# Minibinder variants against a Clostridiaceae tetratricopeptide repeat protein

The target is a tetratricopeptide repeat protein from Clostridiaceae.

Target sequence: MRFEQDYIKRVIDSIGKMCVAIVTSKNAIESNIEDNNYDMKISEDDLLEIMVKKYVDQGNINEAENIIFEAIKIHKTKKSYEIALDFYKHINDYSDEKLKELNFSREEIVDGLNEIKNTFR

Starting minibinder: PRYNLPPRESAIRFYRVYLEFLADLIREYQELLRTTPPGDRAIRAATSALLASARELRARTRGKLRAVQS

A model of the two together, with the target as the first chain:
């Protein structure tokens, strides 16, 4: 029990700090292990998602926004669209005071969403 | 959008940011392998696969950066 708890905690802490998608695919890892299939691949969109989460956790939401738009200019995918929308949904839950502290605004959220909609039209 | 870098410079910056993050991710996977007991075969195999995938993505990203700079 305690050895297993320490092991699981160590893995989750490492993954959480790196914001790696491996946590969200725990069941896939266990299934692949049972089948001896270790084809765990990191896509460009997986990396984008991890980077955005890291920037948001650091309070660098302007940089998160920048990297989202730069990624979309390079490859426009369904996943990148979802990443962009989830980003704006997340920061829209911030108070006006918190947005101001992070050099952001409600107007910028609206403008960003409109730009995403126009890009994926 | 809210940034006004020219397209070529913007792509160069994007790929460099990707490469910096990939370097950090590769180091974290290497450290996880170093500290995971040899008997934990499932986690080690999964981490090794992710490390290989990250290295492949790094190589592809380096190629894209080189292409944009040429």
């Amino acid at each position: 029990m305690r050895f297993e708890q320490d092991y699981i905690k160590r893995v989750i802490d490492s993954i959480g700090k790196m914001c790696v998608a491996i946590v969200t695919s725990k069941n896939a890892i266990e299934s692949n292990i049972e089948d001896n299939n270790y084809d765990m691949k990191i896509s460009e969109d997986d990396l984008l998602e991890i980077m955005v989460k890291k920037y948001v956790d650091q309070g660098n939401i302007n940089e998160a926004e920048n990297i989202i738009f730069e990624a979309i200019k390079i490859h426009k995918t369904k996943k990148s669209y979802e990443i962009a929308l989830d980003f704006y949904k997340h920061i829209n839950d911030y108070s006006d005071e918190k947005l101001k502290e992070l050099n952001f605004s409600r107007e910028e959220i609206v403008d960003g969403l409109n730009e995403i909609k126009n890009t994926f039209r | 959008p809210r940034y006004n870098l020219p397209p070529r410079e913007s792509a160069i910056r994007f790929y460099r940011v990707y490469l910096e993050f990939l370097a950090d991710l590769i180091r974290e996977y290497q450290e996880l392998l170093r500290t995971t007991p040899p008997g934990d075969r499932a986690i080690r195999a999964a981490t090794s696969a992710l490390l290989a995938s990250a290295r492949e993505l790094r190589a592809r990203t380096r190629g894209k950066l080189r292409a944009v700079q040429s």

All structures and outcomes here are computed predictions, and none comes from an experiment.

## The binder's second helix and the loop it faces

The first mutant carries L50->W, in the binder's second helix, and is predicted to be damaging relative to the starting design. Leucine rests against M40 and I42, hydrophobic residues in a target loop. Tryptophan leaves both for the target's I29, while the binder's L57 picks up I42. The indole is probably too bulky to sit where leucine does. The starting design remains the running best.

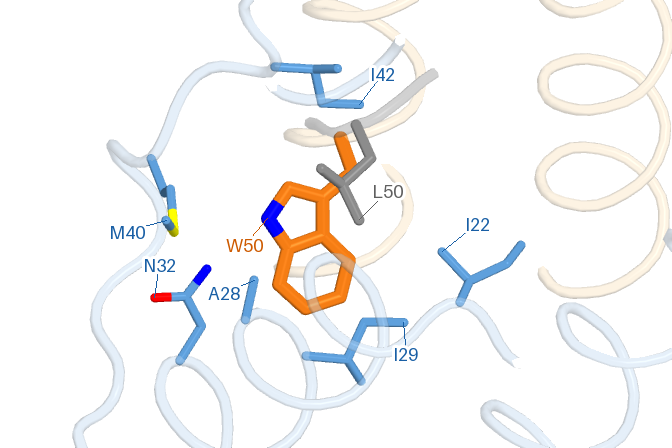
L50->W near the target's I29, M40 and I42, with the old side chain in gray, the new one in orange and target residues in blue. Dashes in these pictures mark polar contacts in a single prediction; the text follows the consensus of the predictions, so the two can differ.

One turn along the helix, S53->I is predicted to destabilize the complex severely. Serine lies against the target's K41 and hydrogen-bonds to the backbone of its I42. Isoleucine has no hydroxyl for that bond, and its branched side chain may crowd the loop. The mutant cannot be placed reliably on the target, so this explanation rests on the serine's contacts alone. The swap is dropped.

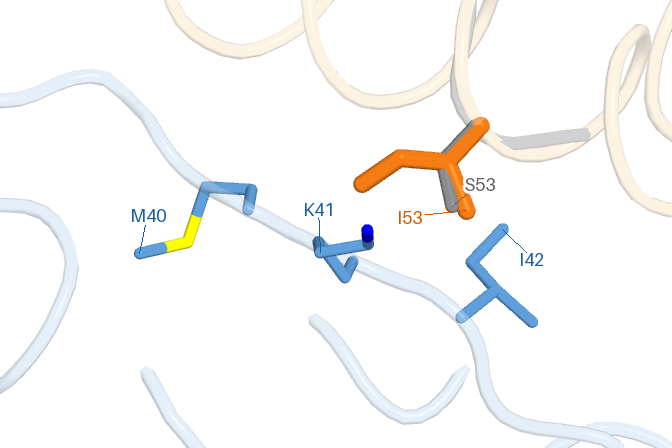
S53->I laid onto the earlier design's pose, beside the target's M40, K41 and I42.

A49->S, on the same helix, is predicted to be advantageous. Alanine only grazes the target's Y38 and M40, whereas serine settles against M40 and hydrogen-bonds to its backbone. Loops often leave backbone groups free to pair, and a small hydroxyl seems able to reach one here with little added bulk. This mutant becomes the running best.

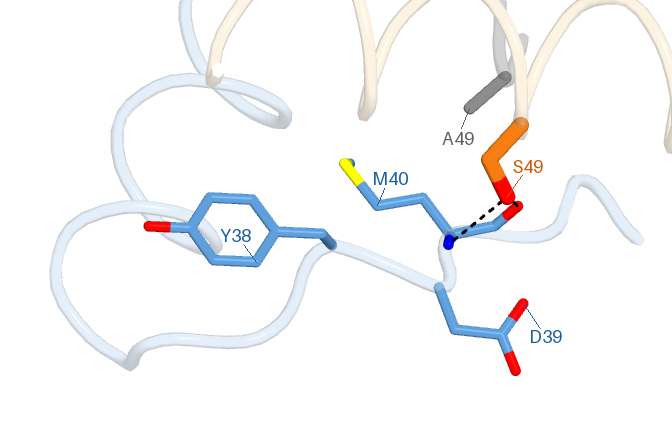
A49->S alongside Y38, D39 and M40 of the target.

## Position 32 and the binder's N-terminal loop

Late in the binder's first helix, L32->I is predicted to be tolerated, with no real gain. Leucine brushes the target's K26 and I29. Isoleucine makes fuller contact with K26, and the binder's Y29 gains a hydrogen bond to the backbone of target V23. These added contacts do not translate into a better outcome, and L32 stays.

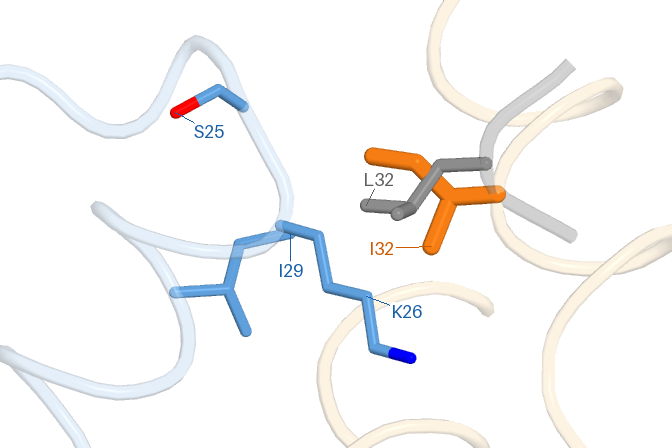
L32->I with the target's S25, K26 and I29.

At the binder's N-terminus, P1->Q is predicted to be neutral. Proline makes only glancing contact with the target's N62, N66, N103 and E108, while glutamine hydrogen-bonds to E108 through its own backbone. A bond at the very end of a chain may be too mobile to count for much. The running best keeps proline.

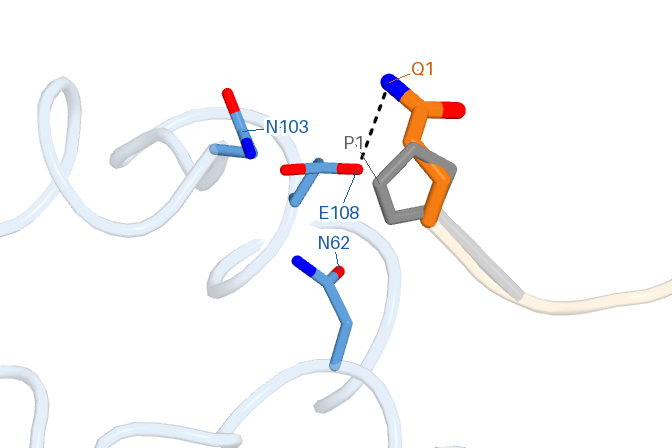
P1->Q near target residues N62, N103 and E108.

The swap Y3->N, in the same loop, is predicted to stabilize the complex. Tyrosine leans on the target's N66 and also hydrogen-bonds to it through the binder's backbone. Asparagine keeps the bond and gives up the packing, so the contacts alone do not explain the gain. Perhaps a small polar residue suits this loop's shape better than a large ring. N3 joins S49 in the running best.

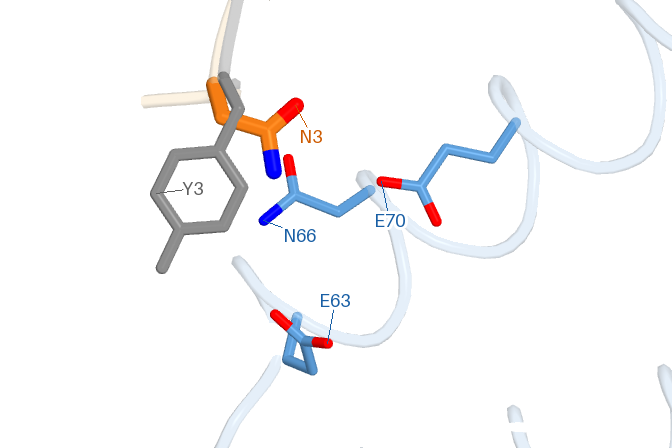
Y3->N beside the target's E63, N66 and E70.

On this new background, L32->I comes up again and is predicted to leave the complex about as stable as before. Leucine just reaches the target's I29, while isoleucine lies against its S25 and K26. Elsewhere, binder Y29 bonds to the backbone of target V23, binder I43 and T47 meet target K26 and I29 respectively, and binder A42 loses target Y38. The rearrangement brings no net benefit and is not kept.

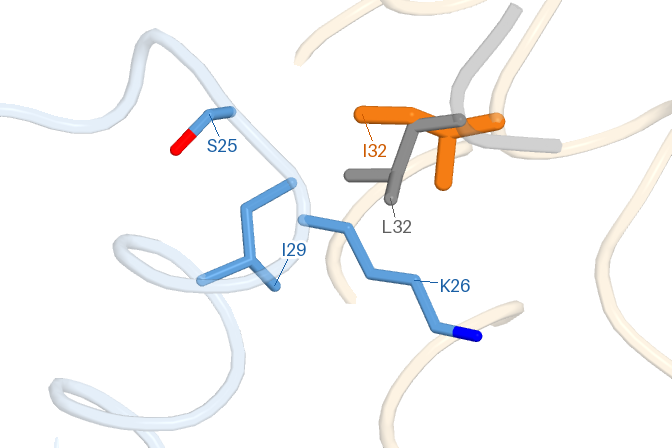
L32->I in the N3 background, with target residues S25, K26 and I29.

Back in the N-terminal loop, L5->R is predicted to be harmful. Leucine has no consistent contact with the target, and arginine only skims the target's E70, forming no salt bridge despite the opposite charges. The interface offers little explanation, though leucine may help the loop sit against the rest of the binder. The swap is set aside.

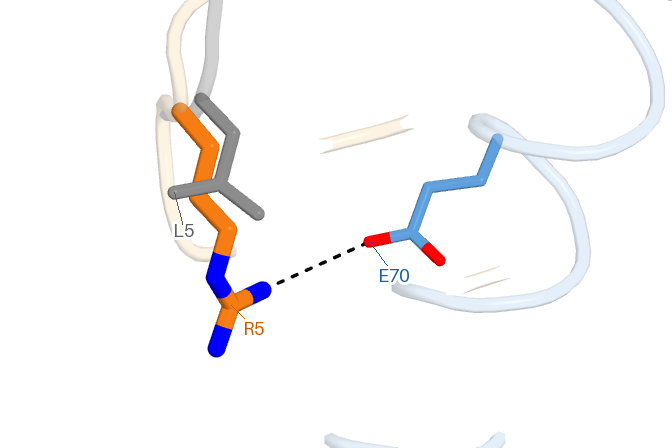
L5->R and the target's E70.

Another swap at that position, L5->H, is predicted to destabilize the complex too. Where leucine has no regular partner, histidine lightly touches the target's K73, and binder N3 gains packing against target N66. Two different polar replacements fare worse, which suggests that leucine's hydrophobic character matters, possibly within the binder itself. L5 is retained.

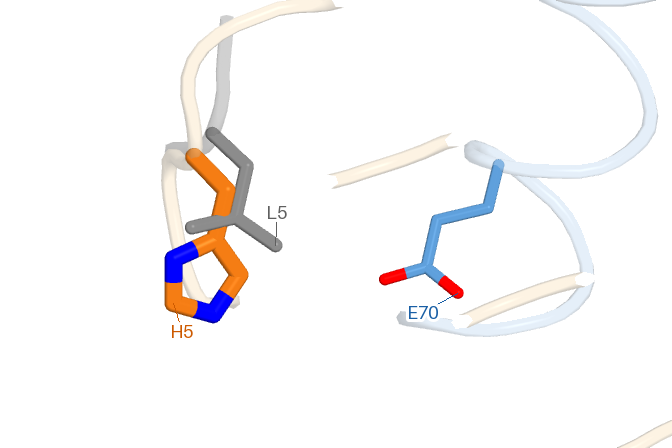
L5->H, drawn with E70 of the target.

## The target-facing sides of both helices

In the first helix, Y18->S is predicted to be helpful. Tyrosine packs against the target's E44, L47, L48 and M51 and hydrogen-bonds to the backbone of E44 and L48, whereas serine scarcely reaches L47 and M51. Other binder residues gain contacts, however: F14 with target M51, V17 with target Y55, and Y29 with target T24. One reading is that the large ring props the helix away from the target, and removing it lets the rest settle. S18 is carried forward with N3 and S49.

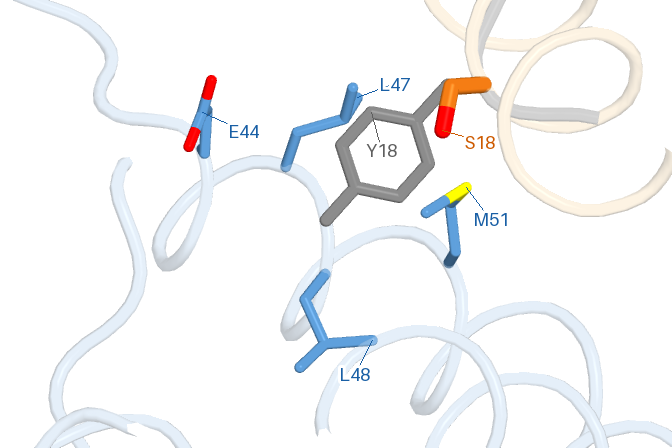
Y18->S facing the target's E44, L47, L48 and M51.

In the second helix, L50->I is predicted to be harmless but no improvement. In the running best, leucine contacts the target's I29, M40 and I42. Isoleucine loses I29, holds the other two and adds a main-chain hydrogen bond with the backbone of M40. Meanwhile binder L32 gains target K26, and binder Y29 loses target I42. Staying on M40 and I42 may be what separates isoleucine from tryptophan here. Leucine is kept.

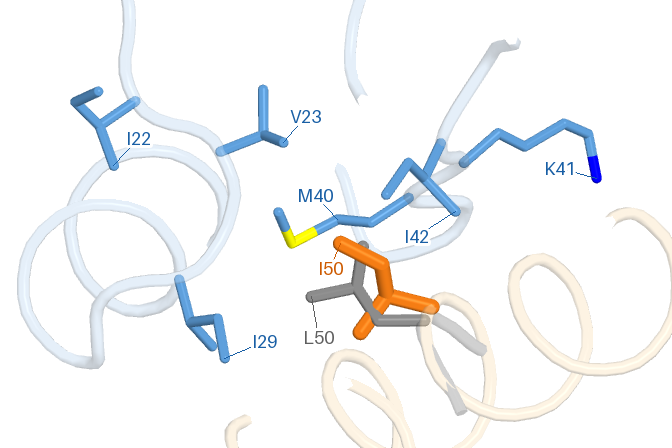
L50->I among target residues including I29, M40, K41 and I42.

The prediction for R13->K, early in the first helix, is essentially no change. Like arginine, lysine forms salt bridges with the target's E63 and E70 and lies against E70. This acidic patch appears to accept either long, positively charged side chain. The running best retains R13.

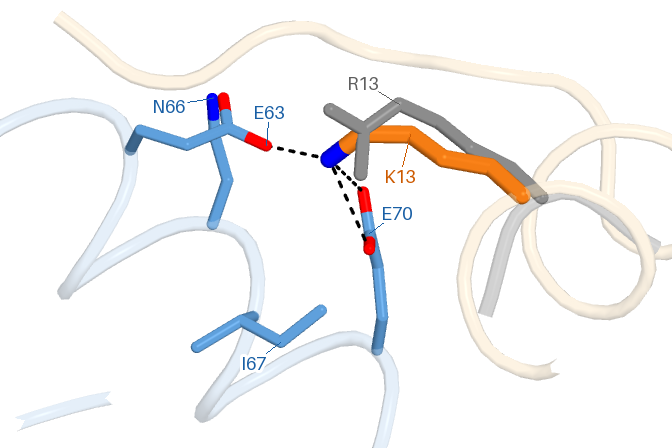
R13->K opposite the target's E63, N66, I67 and E70.

Near the start of the second helix, I43->L is predicted to be tolerated, without benefit. Isoleucine touches the target's I33, while leucine finds no lasting partner. Binder Y29 also loses target T24, and binder S49 loses a hydrogen bond to target D39. These contacts seem individually dispensable, and the swap is not taken up.

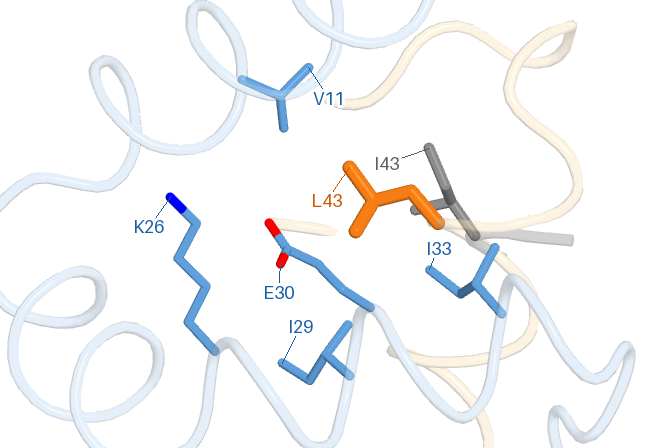
I43->L near V11, K26, I29, E30 and I33 of the target.

Next door, A42->I is predicted to make little difference. Alanine already meets the target's I33 and Y38, and isoleucine extends to its V11 as well. Binder R60 gains a salt bridge with target E44, but binder I43 and A46 come off target I33, and binder Y29 leaves target T24. The larger side chain plausibly trades its neighbors' contacts for its own. A42 stays.

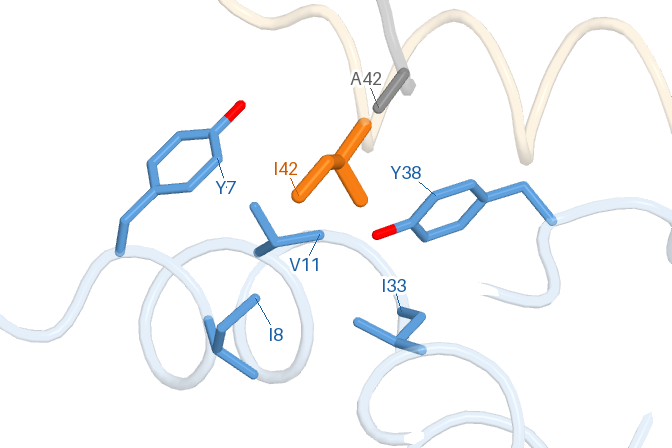
A42->I with the target's Y7, I8, V11, I33 and Y38.

## The start of the first helix and the loop before it

The mutant with F14->I is predicted to be about as stable in complex as the running best. Phenylalanine spans a largely hydrophobic helical surface formed by the target's M51, I67, E70, A71 and I74. Isoleucine keeps I67, E70 and A71. Binder R13 and V17 lose their packing against target E70 and I67 respectively, while binder R60 pairs with target E44. A smaller hydrophobic residue apparently suffices, perhaps helped by that salt bridge, but F14 is kept.

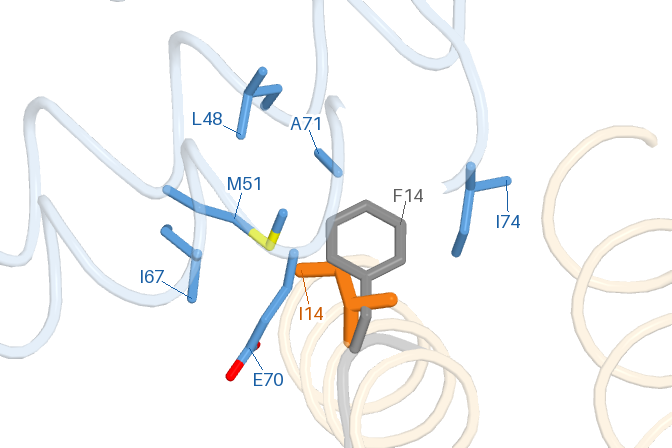
F14->I against the target's L48, M51, I67, E70, A71 and I74.

In the loop, N4->G is predicted to be neither helpful nor harmful. Neither residue engages the target consistently, and the only gain is packing of binder N3 against target N66. The side chain at position 4 seems to matter little, and the running best is unchanged.

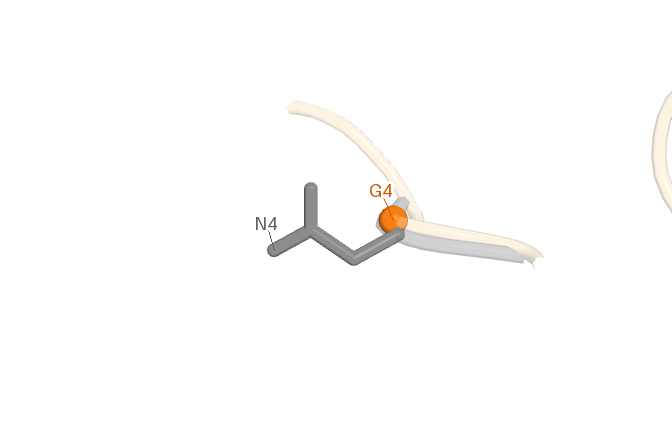
N4->G, with no target residue close enough to be drawn.

Returning to the helix, F14->L is predicted to be harmless, with no advantage. Leucine holds the target's I67, E70 and A71 but lacks the ring's contacts with M51 and I74. Binder L57 gains target I42 and binder R60 forms a salt bridge with target E44, while binder A11 and Y29 lose target I74 and T24 respectively. As with isoleucine, covering the middle of the patch appears to be enough. Phenylalanine stays.

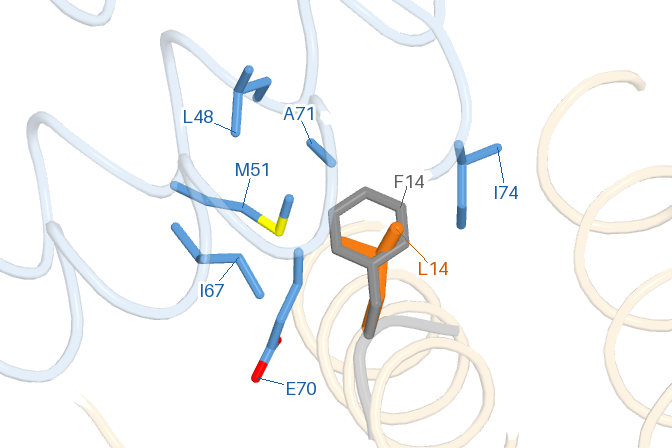
F14->L beside target residues L48, M51, I67, E70, A71 and I74.

## The interface as a whole

The best design overall combines Y3->N, Y18->S and A49->S. It is predicted to form a far more favorable complex than the starting design, and its interface is modelled with confidence.

Final sequence: PRNNLPPRESAIRFYRVSLEFLADLIREYQELLRTTPPGDRAIRAATSSLLASARELRARTRGKLRAVQS

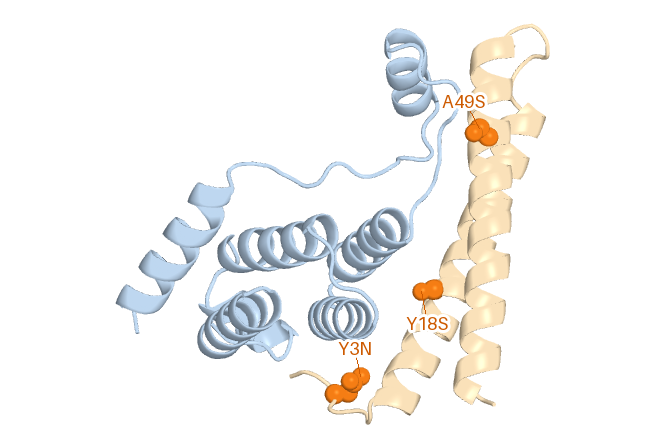
The whole final complex, with the target in pale blue, the binder in pale orange and the side chains that differ from the start as orange spheres.

Along the binder's first helix, the predictions favor a hydrophobic face with a positive charge beside it. Binder F14, Y15, V17, F21 and L22 cover the target's L47, M51, Y55, I67 and I74. Of those binder positions only 14 is varied, and phenylalanine, isoleucine and leucine serve about equally. Arginine or lysine at 13 pairs with the target's E63 and E70. At 18, serine is favored over tyrosine, even though tyrosine touches more of the target.

Along the second helix, the predictions favor serines at 49 and 53, which bond to the target's backbone at M40 and I42, with leucine or isoleucine at 50 packing against those same residues. Further along, binder L57 and K64 meet the target's E44, though no mutant tests them. In the binder's N-terminal loop, asparagine is preferred to tyrosine at 3, and leucine is worth keeping at 5 despite having no clear target partner.

The swaps tried at binder positions 1, 4, 32, 42 and 43 change little, even when they add contacts. The predictions argue against tryptophan at 50, against arginine or histidine at 5, and most strongly against replacing the small, hydrogen-bonding serine at 53 with isoleucine.